# Designing a nanobody against a bacterial YCII-related protein

A tryptophan on one of the target's helices, with its broad aromatic face, is the most distinctive residue of the site explored here. The target is a bacterial YCII-related domain-containing protein, possibly one domain of it, and the binder is a nanobody.

Target sequence: MNLWQYLNFVNKAEEMEMGKQLVLVGLVEPKKDKVEAFNEWYLGNHVEDTFNCPAITSVRCFKAQKGFLGDAPSGYMTIYEFEVEDAEVAEKLLGEYQSDPDSWEKREPNNGSMEIVGAGWYLEEIAFS

Starting nanobody: QVQLVESGGGLVQAGGSLRLSCAASGITSLINRIGWYRQAPGKERELVAGIIIKFGPTYYADSVKGRFTISRDNAKNTVYLQMNSLKPEDTAVYYCAAMLWLEGSPDYWGQGTQVTVSS

Modelled complex:
Amino acid sequence: MNLWQYLNFVNKAEEMEMGKQLVLVGLVEPKKDKVEAFNEWYLGNHVEDTFNCPAITSVRCFKAQKGFLGDAPSGYMTIYEFEVEDAEVAEKLLGEYQSDPDSWEKREPNNGSMEIVGAGWYLEEIAFS
Amino acid sequence: QVQLVESGGGLVQAGGSLRLSCAASGITSLINRIGWYRQAPGKERELVAGIIIKFGPTYYADSVKGRFTISRDNAKNTVYLQMNSLKPEDTAVYYCAAMLWLEGSPDYWGQGTQVTVSS
């Protein structure tokens, strides 16, 4: 193995060892006639409170602007980046954070303002930049 | 998104027992936790017991510890509250409530079931 073959092997091995980004994608929208309550609770407090979960490294909440092929699936899409790659581990960590016994009465009530349209765990498959 | 139906309430003498059931339907995989709340006439609704569905930890109010037991049957999507050594002070309407994942408080409530404990 010559020097160039060795360097290519090392670089490929390092790329294979790099972690992949796990995300939770939440598709949500305000319930009918509760838009103001949703804005105050979800956008004002809840997304940030969820970001305080130690396993979450980034959160971005997007508002639908328009459909492309059909309607946008929900009014909002929130993307949570996790520092772990295993969705079962991440779900356990999130569930433990949100299920703290003291949190049963600690958090600001959402007053039934949110409808969950869908949610799912996605692991980065490929990326470009 | 979910629906909850309570059953099992009724009239019982002090020292007796009742078992309440909370049957969940709809998109039950969204449920993070289920709690039992009670409300006596003229009083605020209070959390009595709770269970985190996926992971199993339970919570009890001090007033019911050692007397009440919350449990689940995942195959039936049902949560139970076993109430033993009942006292007149336990008289209330009992509600089950569900908190979904990504929520900060219970958003789905059953209609309630009356529990009356006579002396």
């Amino acid at each position: 193995m010559n020097l160039w073959q060795y360097l290519n092997f090392v670089n490929k091995a390092e790329e294979m060892e790099m972690g992949k980004q796990l995300v939770l994608v939440g598709l949500v929208e305000p319930k009918k006639d509760k838009v103001e309550a949703f804005n105050e609770w979800y956008l004002g407090n809840h997304v940030e409170d969820t970001f305080n979960c130690p396993a979450i490294t980034s959160v971005r909440c997007f508002k639908a602007q328009k459909g492309f092929l059909g309607d946008a699936p929900s009014g909002y899409m929130t993307i949570y980046e996790f520092e772990v790659e295993d969705a079962e581990v991440a779900e356990k960590l999130l569930g433990e954070y949100q299920s703290d016994p003291d949190s049963w009465e600690k958090r600001e009530p959402n007053n039934g303002s949110m409808e969950i349209v869908g949610a799912g765990w996605y692991l980065e498959e490929i990326a470009f930049s | 998104q979910v629906q909850l139906v309570e059953s099992g309430g009724g009239l019982v003498q002090a020292g007796g027992s009742l078992r309440l059931s909370c049957a969940a339907s709809g998109i039950t995989s969204l449920i993070n936790r289920i709690g039992w709340y009670r409300q006596a006439p003229g009083k605020e609704r209070e959390l009595v017991a709770g269970i985190i569905i996926k992971f199993g930890p339970t919570y009890y109010a001090d007033s019911v510890k050692g007397r009440f037991t919350i449990s689940r049957d995942n195959a039936k999507n049902t949560v139970y509250l076993q109430m033993n050594s009942l006292k007149p002070e336990d008289t209330a309407v009992y509600y089950c409530a569900a908190m979904l994942w990504l929520e900060g408080s219970p958003d789905y409530w059953g209609q309630g079931t009356q529990v009356t404990v006579s002396s």

Every structure and outcome here is computed, and no binding has been measured. Numbering runs sequentially along each chain, not by an antibody scheme. Each trial mutates the template, the best design so far. The first template is the starting nanobody, which the model cannot place reliably on the target.

## N32K

What does a lysine at position 32 of CDR1 do?

N32K is predicted to be deleterious. It replaces a short amide with a long, positively charged side chain, but neither design docks convincingly, so contacts cannot explain the decline. The template stays.

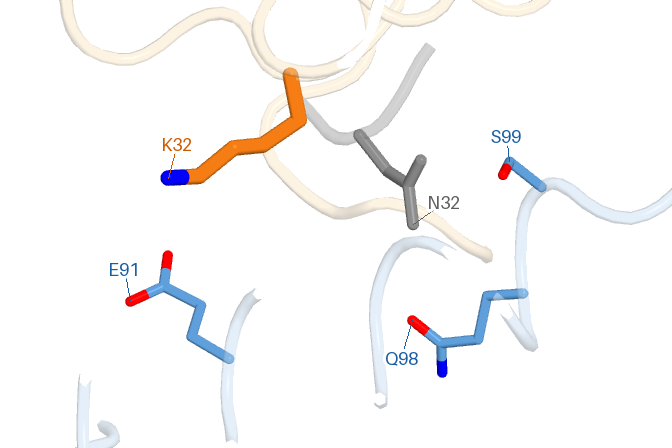
N32K near target E91, Q98 and S99, with the old side chain gray, the new one orange and target residues blue. Each close-up shows one of several predicted models, with close polar atoms joined by dashes; a bond that most other predictions lack is treated as absent in the text.

## G104Q

How does glutamine compare with glycine at binder position 104?

This CDR3 mutation is predicted to be neutral. Glutamine offers hydrogen-bonding groups that glycine lacks, yet the binder's placement remains uncertain, and the mutation is not kept.

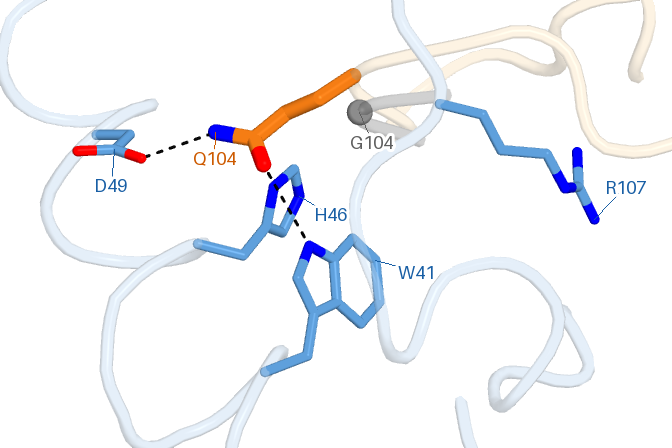
G104Q near target W41, H46, D49 and R107.

## F55Y and E103S

What follows from adding a hydroxyl in CDR2 and removing an acid from CDR3?

Predicted binding is stronger with F55Y and E103S, and the pair enters the template. A well-defined complex appears, with binder Y55 resting against target K92 and the backbone of binder S103 hydrogen bonding to target Q98. Shedding a negative charge may suit this acidic target, though the trial cannot divide the credit.

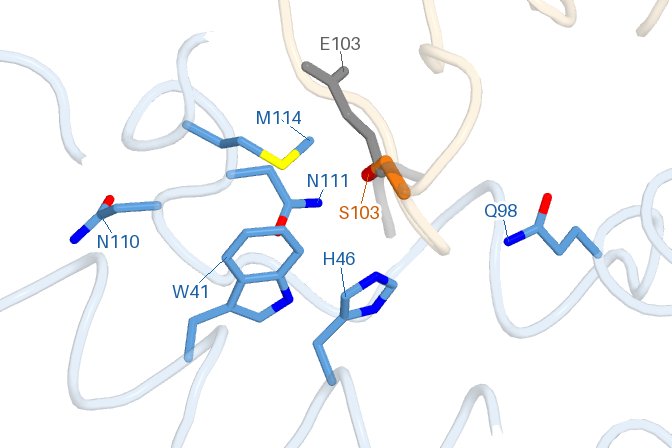
E103S with target W41, H46, Q98 and N110.

## G35R and L102Y

How do larger side chains fare at CDR1 position 35 and CDR3 position 102?

G35R with L102Y is predicted to be severely damaging, and both are dropped. In the template, binder G35 grazes target W104, while binder L102 lies against target L24 and I116 and bonds through its backbone to H46. The variant has no dependable binding mode. Crowding at either position is a plausible cause.

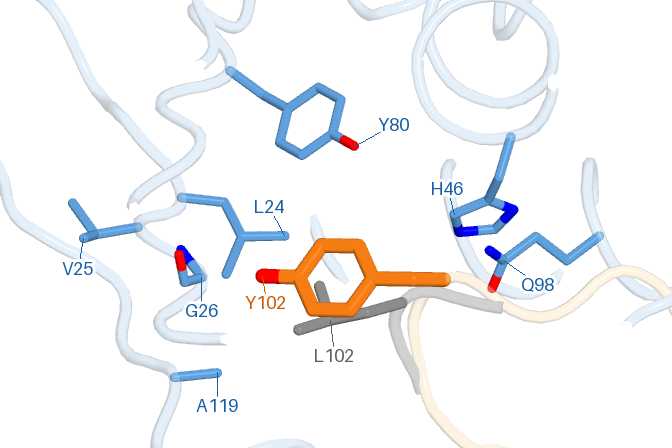
L102Y with target L24, G26, H46 and Y80.

## M99Q

What happens when methionine 99 of CDR3 becomes glutamine?

M99Q is predicted to be beneficial and is carried forward. The methionine leans on target W104, whereas the glutamine hydrogen bonds to the backbone of target Q98. An amide of similar length can satisfy a polar backbone group, which may be worth more here than the methionine's packing.

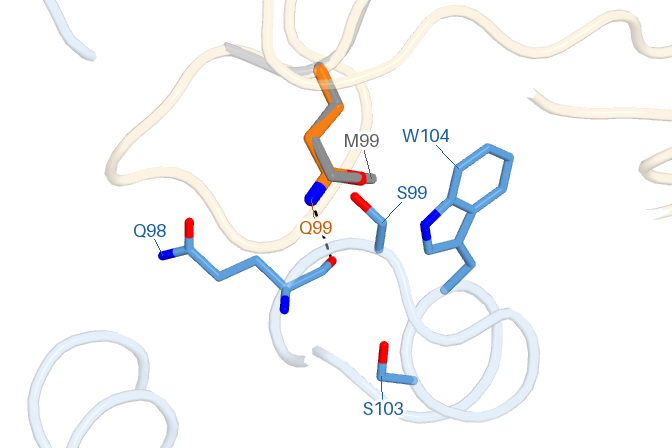
M99Q with target Q98, S99 and W104.

## R33F and G104E

What comes of a phenylalanine in CDR1 together with a glutamate in CDR3?

R33F and G104E are expected to reduce affinity, so the template stands. Binder R33 hydrogen bonds to the backbone of target S99 and packs against S99 and W104; F33 retains only the S99 packing. Binder E104 hydrogen bonds to target W41 and H46, which glycine only brushes, but sits near the negative charge of target D49. Repulsion there, the lost arginine contacts, or both may outweigh the gains.

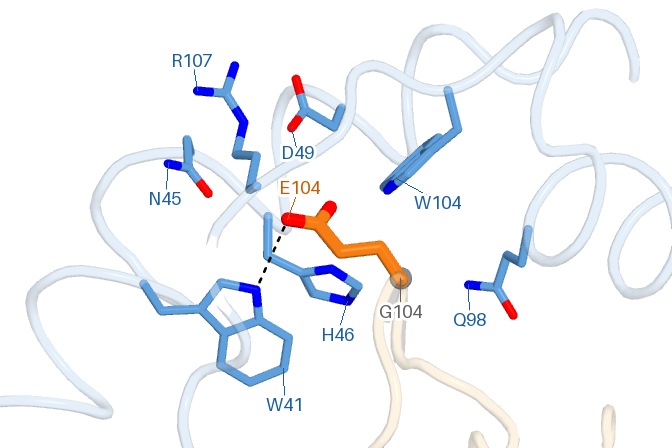
G104E with target W41, H46 and D49.

## N32H and G35V

How does CDR1 respond to histidine at 32 and valine at 35?

N32H with G35V is predicted to be tolerated, without a gain that would change the template. Binder H32 keeps the asparagine's hydrogen bond to the backbone of target G95 and adds packing there, but gives up the bond to S99. V35 makes no lasting contact, and binder K54 loses its salt bridge to target E88. Gains and losses may roughly cancel.

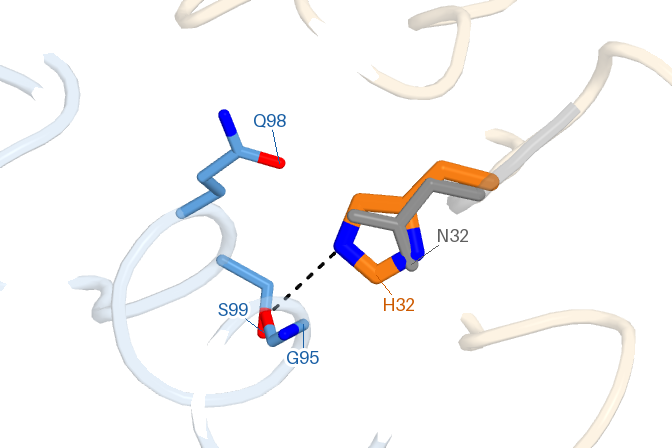
N32H with target G95, Q98 and S99.

## K54G

What is the effect of removing the side chain at CDR2 position 54?

Predicted binding is much weaker with K54G, which is discarded. The lysine forms salt bridges with target E88 and E91, neighbors on one helix face, while glycine makes no steady contact. Binder Y55 also loses its hold on E91, and new CDR3 packing on target W104 does not compensate. This single mutation suggests that the acidic patch needs a positive partner, although glycine may also loosen the loop.

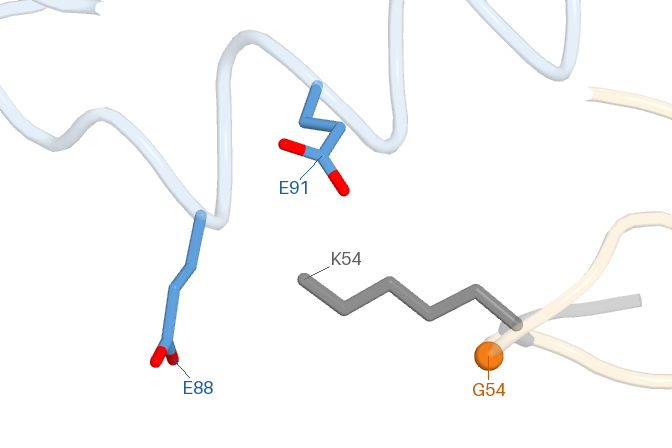
K54G with target E88 and E91.

## W101H and Y108L

What if two aromatic residues of CDR3 are made smaller?

W101H plus Y108L is predicted to be strongly deleterious and is not adopted. Binder W101 covers target E91 and G95, where the absence of a side chain leaves room for a flat ring, and binder Y108 hydrogen bonds to target K31. Histidine offers less surface and leucine cannot make that bond. Either could explain why the model no longer settles on a complex.

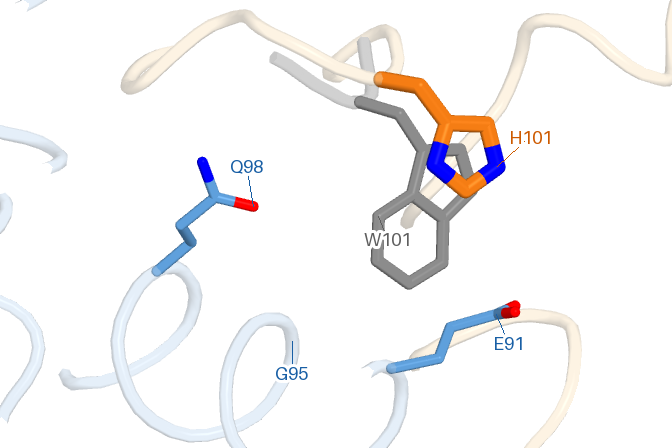
W101H with target E91, G95 and Q98.

## Y55R and Y108D

How do charged residues fare in place of binder tyrosines 55 and 108?

Together, Y55R and Y108D are expected to reduce affinity sharply, leaving the template as it is. Y55 hydrogen bonds to target E88 and E91 and packs against E91 and K92, while Y108 reaches target K31. The new charges look complementary to E88, E91 and K31, yet no reliable docking remains. Shape may matter more than charge at one or both positions.

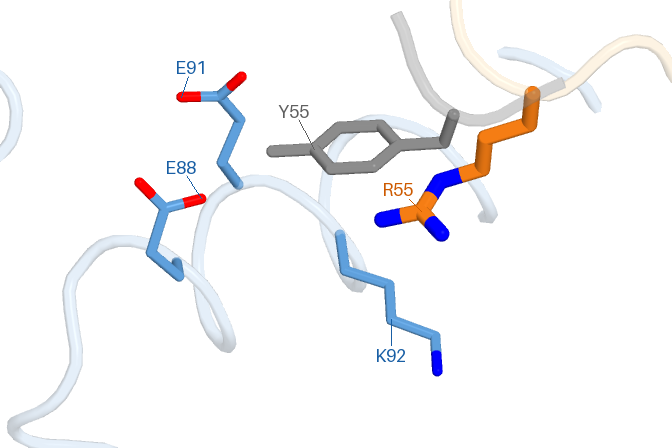
Y55R with target E88, E91 and K92.

## D107W

What does tryptophan do at CDR3 position 107?

D107W is predicted to be highly damaging and is set aside. The aspartate hydrogen bonds to N110 in a target loop, and with tryptophan the binder's placement becomes uncertain. A bulky ring probably fits poorly where a small acid meets a polar surface.

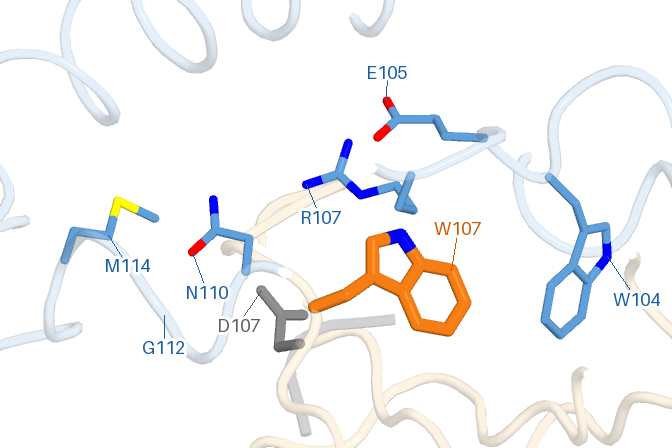
D107W with target W104, R107, N110 and G112.

## G104N

How does asparagine fare at binder position 104?

G104N is predicted to be neutral, so glycine remains. Where glycine makes only glancing contact, asparagine hydrogen bonds to target W41, H46 and D49 and packs against R107, although binder Y55 loses its packing on target E91. The contacts do not fully explain the lack of gain; the new bonds may merely replace bonds to water.

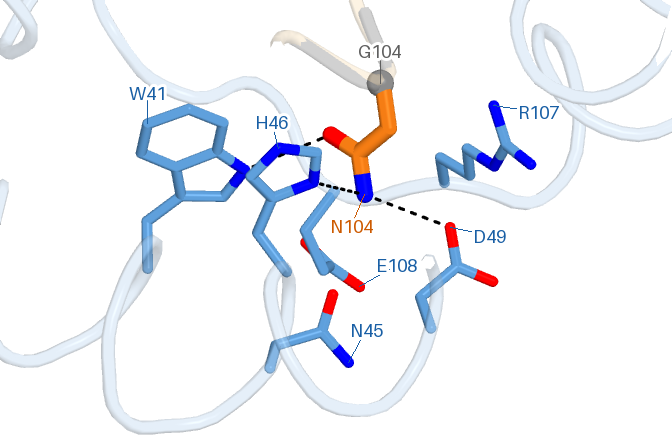
G104N with target W41, H46, D49 and R107.

## R33E and L102R

What results from an acid at CDR1 position 33 and a base at CDR3 position 102?

Predicted binding is far weaker with R33E and L102R, and neither is kept. The template's R33 meets target S99 and W104, and its L102 contacts target H46 and I116, but the variant cannot be placed with confidence. Pressing a charge against the hydrophobic I116 could be costly, as could the charge reversal at 33.

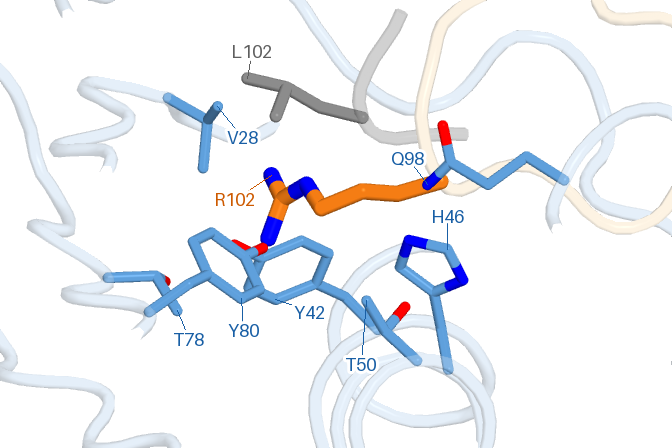
L102R, laid onto the earlier design's pose, with target Y42, H46, Y80 and Q98.

## L30I and G104E

What happens when G104E is paired with isoleucine at CDR1 position 30?

L30I with G104E is predicted to be deleterious, and the template holds. Binder L30 packs against target I116, which isoleucine hardly reaches, and binder L102 loses that contact too. E104 again bonds to target W41 and H46 while lying close to D49. Both glutamate variants decline whereas asparagine is neutral, pointing to charge repulsion, though G104E is never tested alone.

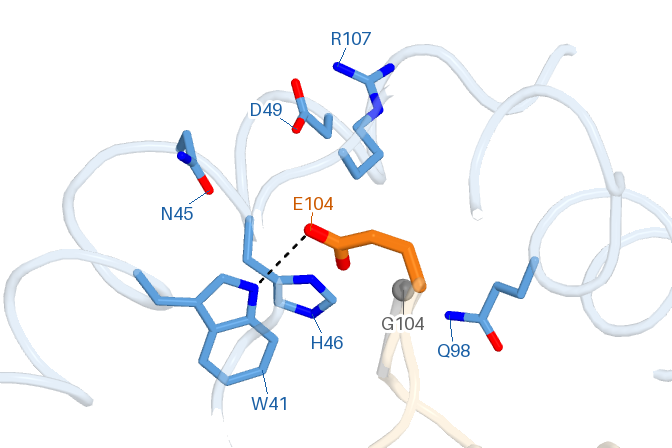
G104E with target W41, H46, D49 and R107.

## R33A

What does trimming binder arginine 33 to alanine do?

R33A is expected to enhance affinity and joins the template. Alanine gives up the hydrogen bond to target S99 and only skims S99 and W104. Meanwhile, binder Q99 gains packing on target Q98 and W104, and binder N32 on G95, though I52 and L102 lose some. Removing the arginine may let its neighbors settle closer; its own contacts appear dispensable.

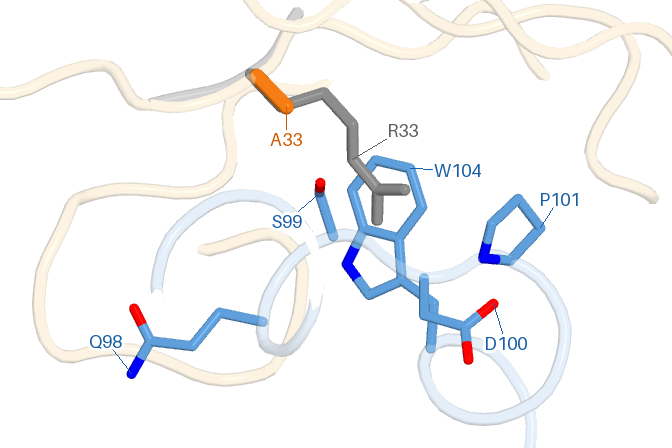
R33A with target Q98, S99, P101 and W104.

## W101Y and P106L

How does CDR3 take a tyrosine at 101 and a leucine at 106?

W101Y and P106L are predicted to be tolerated, but bring no advantage and are left out. Binder Y101 keeps the tryptophan's packing on target E91 and G95, reaches L94 and hydrogen bonds to E91, while binder Y55 loses its E91 contacts. L106 rests on target W104 just as proline does. Both mutations seem to preserve the roles of the residues they replace.

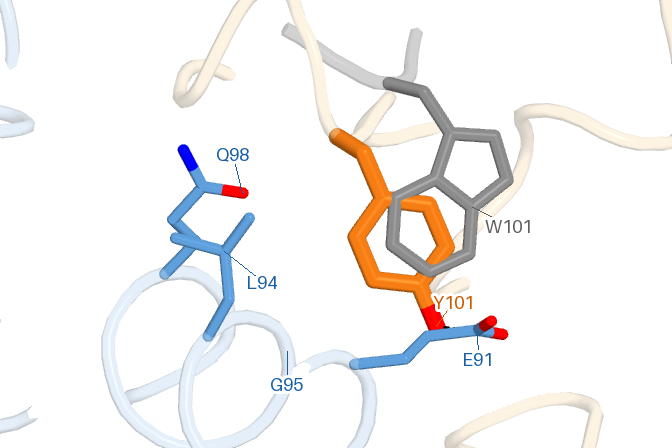
W101Y with target E91, L94, G95 and Q98.

## A33W and D107E

What follows from a tryptophan at CDR1 position 33 and a longer acid at CDR3 position 107?

A33W with D107E is predicted to be advantageous and becomes the template. Binder W33 packs against target S99 and W104, supplying a large uncharged surface where alanine scarcely reaches. Binder E107 trades the aspartate's hydrogen bonds to target N110 and G112 for a salt bridge with K31 and packing on G112, probably thanks to its extra length. Either mutation could carry the gain.

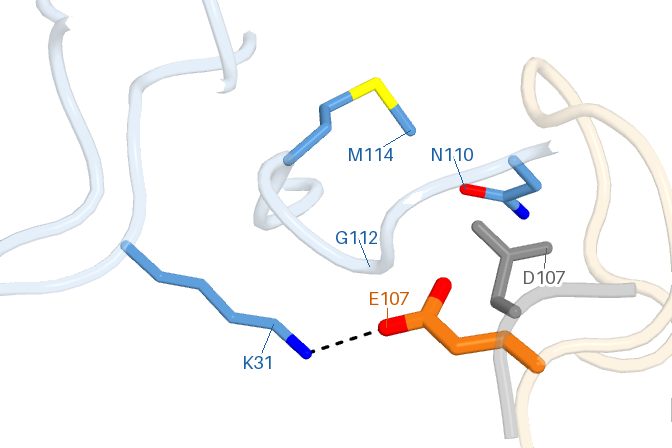
D107E with target K31, N110, G112 and M114.

## Y55F

What is the effect of returning CDR2 position 55 to phenylalanine?

Predicted binding is weaker with Y55F, so tyrosine stays. Phenylalanine packs against target E88, E91 and K92 but cannot make the tyrosine's hydrogen bonds to E88 and E91. Since only the hydroxyl differs, those bonds probably account for tyrosine's advantage.

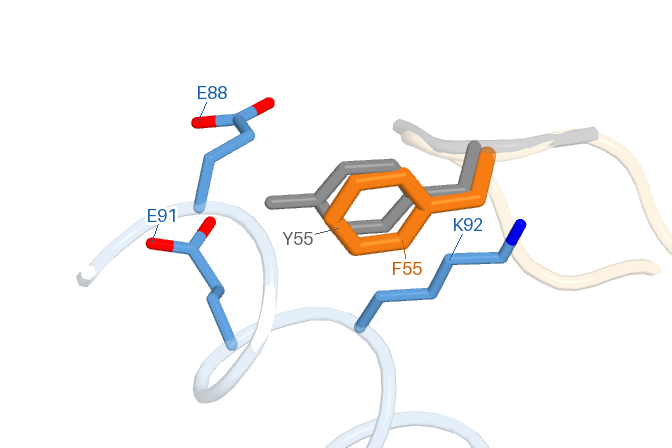
Y55F with target E88, E91 and K92.

## The resulting design

The best design overall carries R33W, F55Y, M99Q, E103S and D107E. Its predicted binding is far stronger than that of the starting nanobody, and its interface is modelled with confidence.

Final sequence: QVQLVESGGGLVQAGGSLRLSCAASGITSLINWIGWYRQAPGKERELVAGIIIKYGPTYYADSVKGRFTISRDNAKNTVYLQMNSLKPEDTAVYYCAAQLWLSGSPEYWGQGTQVTVSS

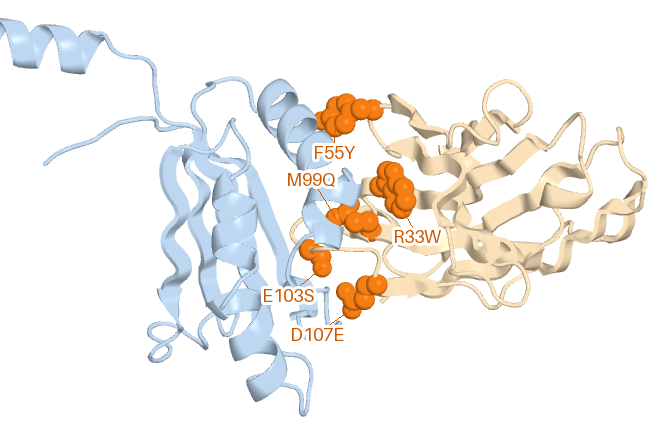
The final complex, with the target pale blue, the binder pale orange and side chains that differ from the start as orange spheres.

## What does this target want from a binder?

The predictions favor a lysine at binder position 54 and a tyrosine at 55 facing target E88 and E91, and a glutamine at 99 bonding to the backbone of target Q98. Single mutations support all three choices.

Mostly on the evidence of contacts and paired mutations, they also favor tryptophan or tyrosine at binder 101 over target G95, and leucines at 30, 100 and 102 against target I116. Target W104 suits uncharged packing partners, such as binder W33 and P106. Toward the target's loops, the favored residues are serine at 103, bonding to N110, and glutamate at 107, reaching K31.

The predictions argue against stripping the side chain from 54 or the hydroxyl from 55, and against a bulky ring at 107. Less certainly, they disfavor charge at 33, an acid at 104 beside target D49, larger residues at 102 and replacing binder Y108.